User: The target is the ribosomal silencing factor RsfS from Helicobacter.

Target sequence: MQENRQEAIEVICQIIEDKKGEDIEIFNLKDTDYFVDFVVIATALIDRHAMALLEELKKQLKAKGESFFHIDEENPDWIVIDLGDIIVHLFTENQRKKFNLEEFLQKLLQEKERKDKNV

Starting minibinder: QDPLKELIEIIEKEDLSETQKELLEHLAKIQIKRYKRIVGGSSEQMKKIRFPKIKANIIKLAKLFKKNKQ

Backbone model:
């Protein structure tokens, strides 16, 4: 169970690295107030590169038995891949800096850690 | 009823930056689309079960953004 999710995350990261995606960040949000267990964030160079990353992720994850809740590829400068318990965000560099999702997720983790210490 | 439109209206009324609003609206969109897959489009389950939970989550996340402005 936990090993399958770690394997999926490793496959995601390996695909992104092999396809020259950059700045991969992984967030374990279990037991936080977030709506998914894991988030992976990476940077794509341009729209076409983001689409290539998406197609390879779909191919290899489907081959490993993953099903997809939703894929939002309407705006290639920010692609969302929802696996249910894992969400992968593919941003271009400008969109990643604009939204700074990782800073928000880091603060969510800090808030959870603070509440746990008070209990 | 359009549950995403309702969430967007709630987010737009918050004292947040345009970028923060845009991020929250995207997170709301993700949650609405998960619901549609889970319930197969059932309007009753959306209104009574899933939407209240999504709305509460978005409001909680908006409060976290407000803390981060300091």

Expert: All structures and effects discussed here come from computation, not from laboratory measurement.

User: What happens with L to I at position 27, I to Q at 30 and L to F at 61 in the binder?

Expert: Predicted affinity is about the same, so the starting design remains the baseline. In the binder's second helix, I27 trades target F35 for F104, while Q30 keeps isoleucine's contacts with target F35 and V80. In the third helix, F61 reaches beyond target F104 to D33, Y34 and L108, without a net benefit in this combination.

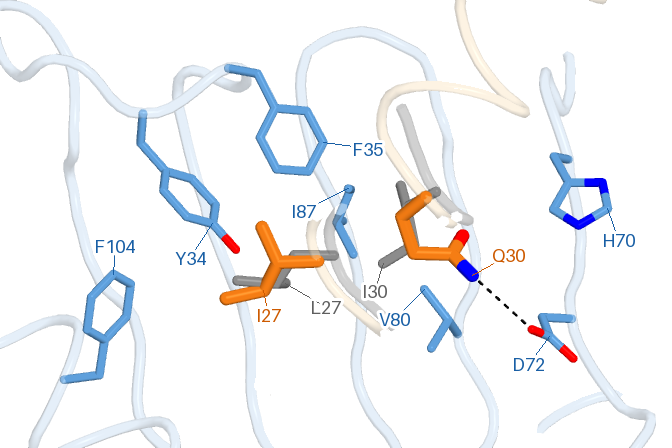
Binder substitutions I30Q and L27I near target Y34, F35, V80 and F104, with old side chains gray, new ones orange and target residues blue. Only one of the repeated predictions is pictured each time, with dashes for its possible hydrogen bonds; some don't hold up in repeat predictions, and the text doesn't count them.

User: And L to I at 27, R to E at 34 and I to V at 38?

Expert: Computed binding goes down. Binder R34, in the second helix, forms a salt bridge with target D82 and a hydrogen bond to the G84 backbone. Glutamate loses both and brings negative charge near D82, a plausible cause. However, the shorter V38 also loses target F69, and I27 loses Y34.

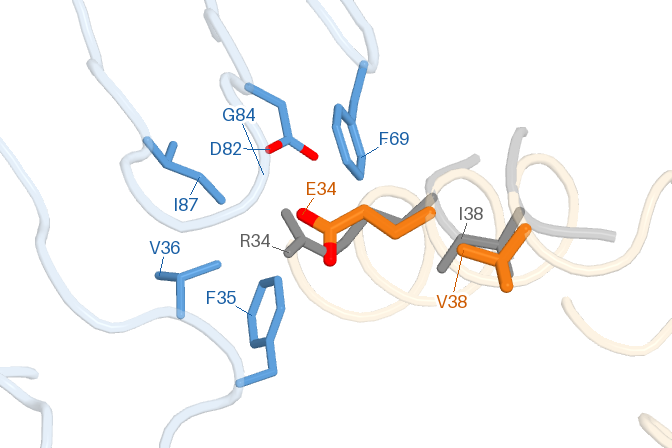
R34E and I38V near target F69, D82 and G84.

User: What about H to F at 26, Q to L at 31 and R to H at 34?

Expert: The modelled interface is essentially unchanged. Along the second helix, F26 adds target D72 and V80 to its W78 contact, L31 keeps F35, and H34 hydrogen-bonds to D82. Elsewhere, binder L23, L27 and L64 each lose a hydrophobic contact.

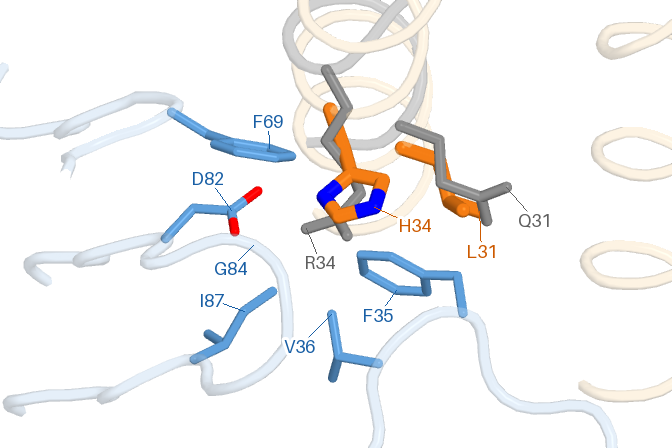
R34H and Q31L near target F35, F69 and D82.

User: And R to H at 34 alone?

Expert: This is a better predicted binder and becomes the baseline. Histidine replaces the salt bridge to target D82 with a hydrogen bond and loses the G84 backbone bond, but still touches F35 and G84 and adds F69. A compact polar ring probably suits this mix of aromatic and acidic neighbors. The previous mutant's other substitutions apparently offset the gain.

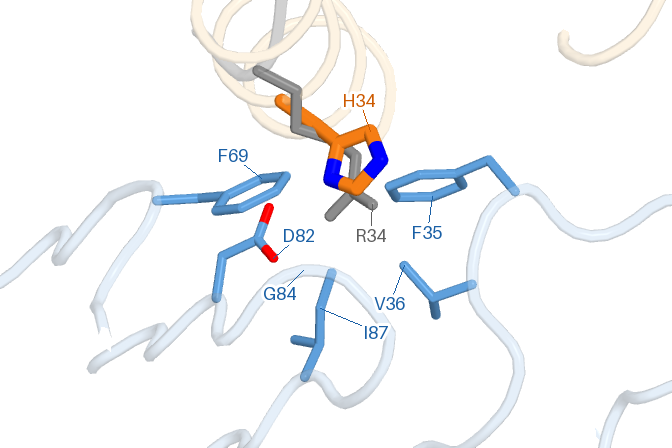
R34H among target F35, F69, D82 and G84.

User: How about T to V at 19, E to V at 22 and L to Q at 61?

Expert: Computed binding holds steady. Early in the second helix, V19 rests against target K98 and F99 as threonine does, while V22 keeps F99 but forfeits the K98 salt bridge. Q61 still touches target F104. That salt bridge seems dispensable here.

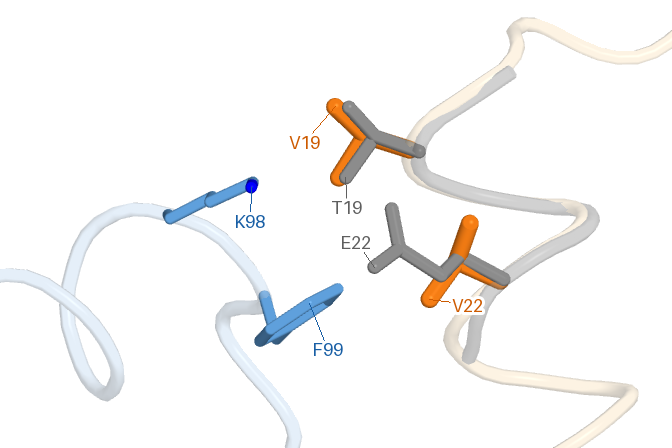
T19V and E22V beside target K98 and F99.

User: What does L to G at 27 do?

Expert: Predicted affinity is far lower. Baseline L27 touches target L101, whereas the mutant cannot be placed reliably on the target. Glycine removes a hydrophobic side chain and tends to destabilize helices, so either effect could be responsible.

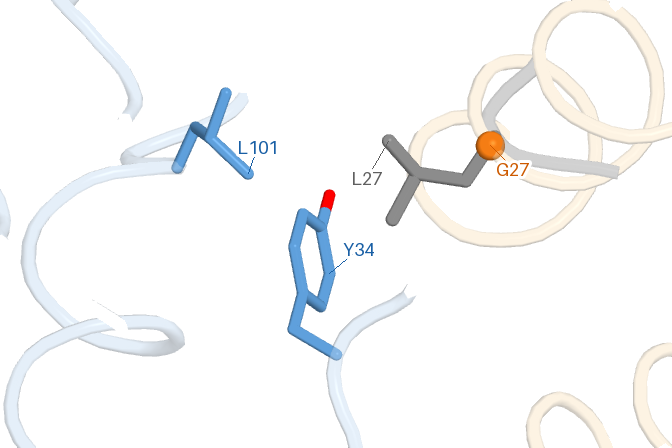
L27G near target Y34 and L101, with the mutant laid onto the baseline's pose.

User: What about K to N at 33, R to Y at 37 and L to Y at 61?

Expert: The modelled interface improves, making this the baseline. In the second helix, N33 preserves the hydrogen bond to target H70, and Y37 keeps F69 but loses arginine's bond to the F68 backbone. Y61 extends from target F104 to D33, Y34 and L108, and hydrogen-bonds to the D33 backbone, which the earlier phenylalanine cannot do. That may help, though no substitution is isolated. Binder K29 also gains a salt bridge with target E74.

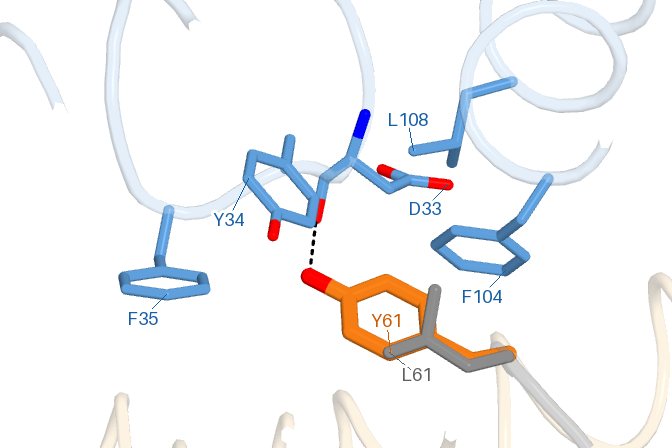
L61Y among target D33, Y34, F104 and L108.

User: And E to Y at 22, N to S at 33 and H to E at 34?

Expert: This is a much poorer predicted binder. No dependable binding arrangement emerges, so its contacts are unknown. The replaced residues engage target K98, H70 and D82, respectively. Repulsion between binder E34 and target D82 would fit both glutamate mutants, but each carries other substitutions.

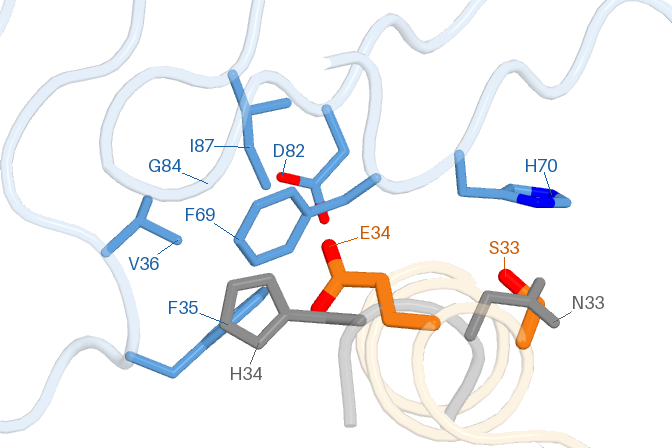
H34E and N33S near target F35, H70 and D82, overlaid on the baseline's pose.

User: What follows from Q to M at 31, K to E at 67 and N to L at 68?

Expert: Predicted affinity is higher, and all three join the baseline. M31 keeps target F35, a natural partner for a nonpolar chain. Late in the third helix, E67 swaps a salt bridge with target E111 for one with K107, escaping repulsion from R114 but acquiring it from E111. L68 lies against target E103 and K107, where asparagine only grazes K107. Their separate contributions are unresolved.

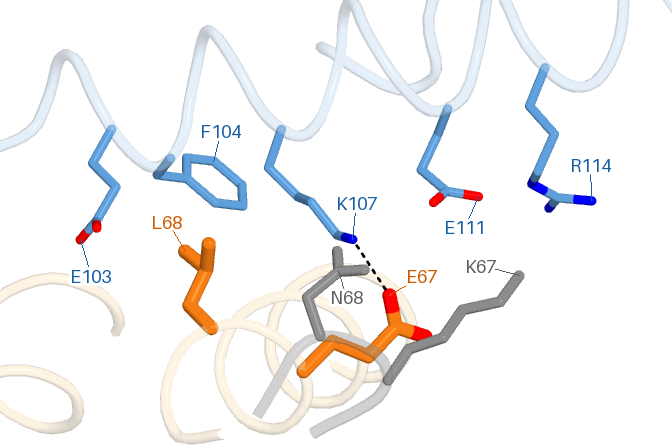
K67E and N68L near target E103, K107, E111 and R114.

User: What about L to V at 64?

Expert: The substitution is computed to be neutral. This smaller third-helix side chain keeps target F104 and K107 but no longer reaches L108 or E111, suggesting those outer contacts add little.

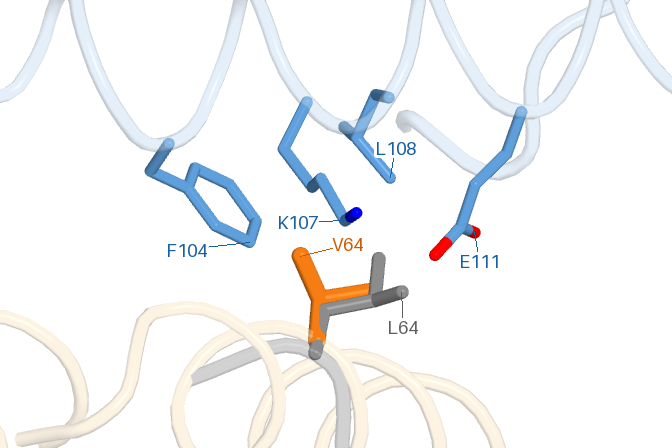
L64V beside target F104, K107, L108 and E111.

User: And E to Q at 6?

Expert: Computed binding barely moves. The position is in the binder's first helix, and neither residue makes lasting contact with the target.

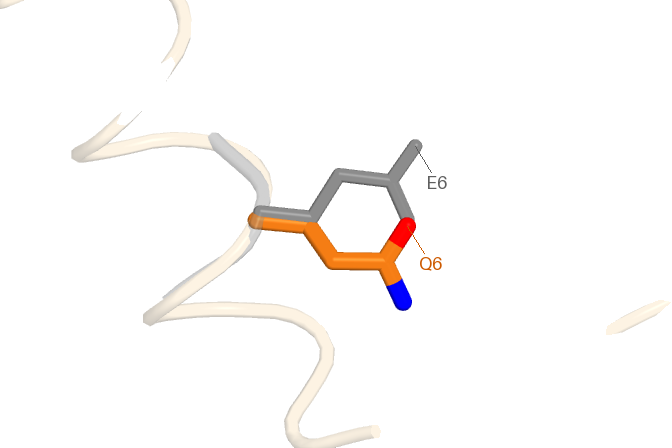
E6Q, with no target residue close enough to draw.

User: How does N to L at 57 fare?

Expert: It is an equivalent predicted binder. Both side chains only brush target D33 and F35 from the third helix, so the added hydrophobicity probably has little to work with.

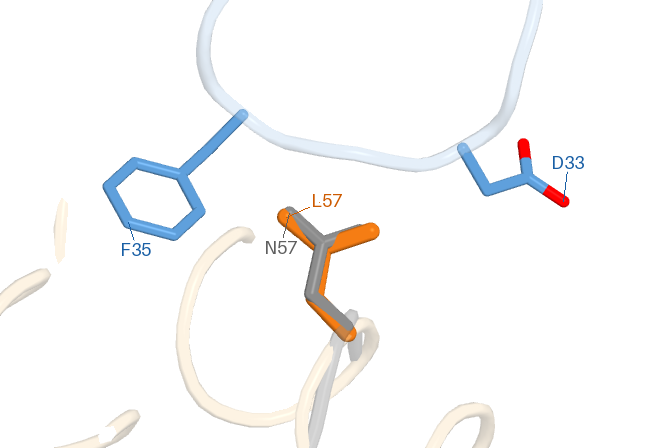
N57L near target D33 and F35.

User: What about L to T at 23, L to W at 27 and L to D at 68?

Expert: The modelled interface deteriorates sharply. In the second helix, T23 loses target W78 and scarcely reaches F99 and L101. D68 puts negative charge beside target E103. The bulky W27 adds target Y34 and L101 to F104, yet binder Y61 loses its hold on target D33. Lost hydrophobic contact, repulsion and crowding could all contribute.

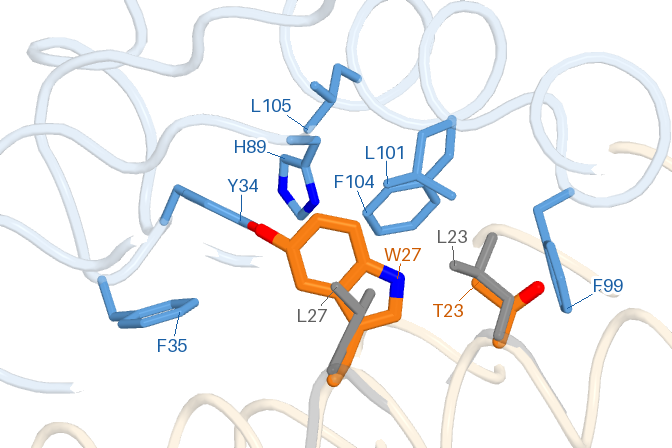
L27W and L23T near target Y34, F99, L101 and F104.

User: And H to K at 26?

Expert: Predicted affinity stays level. Lysine keeps target W78 and adds a salt bridge with D72, while binder L23 loses target F99. An extra charge pair need not bring a net gain.

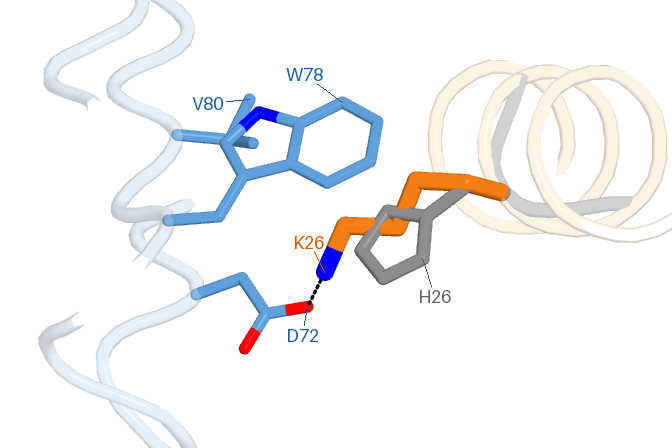
H26K near target D72, W78 and V80.

User: What about E to S at 22, M to E at 31 and E to K at 67?

Expert: The combination is computed to be unfavorable. S22 loses the target K98 salt bridge, though the earlier valine mutant tolerates that. E31 sets a charge against hydrophobic target F35, and K67 returns to target E111, close to the like-charged R114. Binder Y61 also loses target D33. Positions 31 and 67 are the likelier causes.

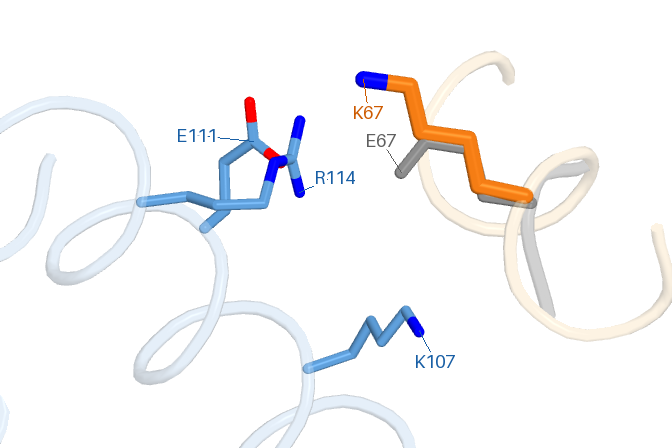
E67K among target K107, E111 and R114.

User: And H to Y at 34, L to F at 64 and E to Y at 67?

Expert: Computed binding goes down steeply, and the mutant has no trustworthy placement. It gives up histidine at target D82, leucine at F104 and glutamate at K107. The larger rings may not fit, but there are no contacts to confirm this.

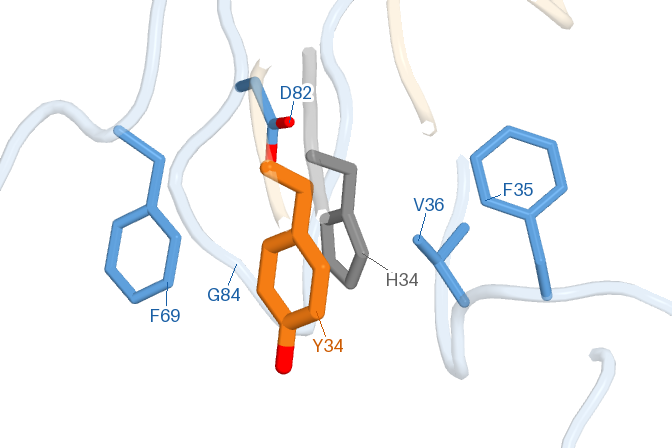
H34Y near target F35, F69 and D82, superimposed on the baseline's pose.

User: What does T to V at 19 do alone?

Expert: The modelled interface neither improves nor deteriorates. Similarly shaped valine keeps target K98 and F99, so threonine's hydroxyl appears unnecessary.

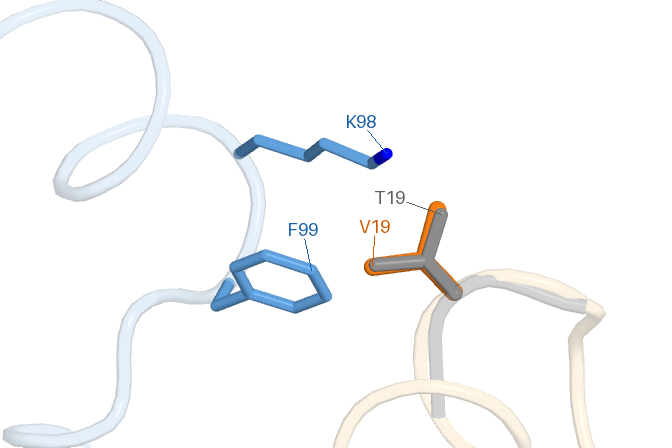
T19V beside target K98 and F99.

User: Which design is best overall, and what does this target want?

Expert: The baseline carrying M31, N33, H34, Y37, Y61, E67 and L68 is best, a far better predicted binder than the start.

Its sequence: QDPLKELIEIIEKEDLSETQKELLEHLAKIMINHYKYIVGGSSEQMKKIRFPKIKANIIKYAKLFKELKQ

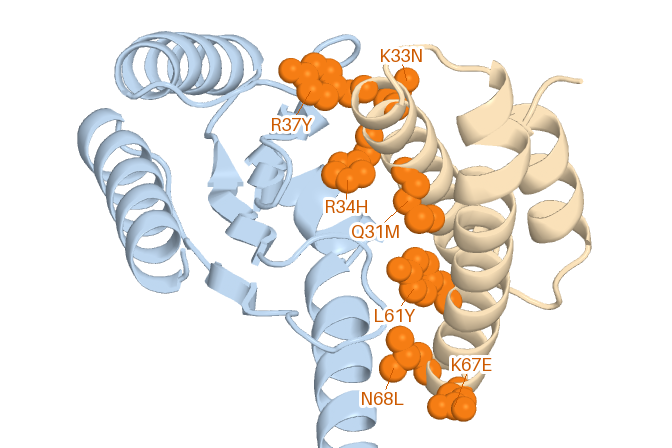
The whole final complex, with the target pale blue, the binder pale orange and side chains that differ from the start as orange spheres.

The predictions favor a largely hydrophobic face on the binder's second and third helices. Binder L23 and L27 meet target W78, F99, L101 and F104, while I30 and M31 cover F35, and Y37 and I38 cover F69. Binder Y61, L64 and F65 gather around target F104.

Polar partners complete the fit. Histidine at binder position 34, facing target D82, is the only gain shown in isolation. Binder N33 at target H70, Y61 at the D33 backbone, and E67 and L68 at K107 are favored as parts of combinations. Binder K29 and K60 pair with acidic target residues. Positions 6, 19, 26, 57 and 64 tolerate the single substitutions tried.

The predictions argue most directly against glycine at binder position 27. With less certainty, because substitutions come together, they disfavor acidic residues at 31, 34 and 68, threonine at 23, tryptophan at 27, and large aromatic rings at 34, 64 and 67.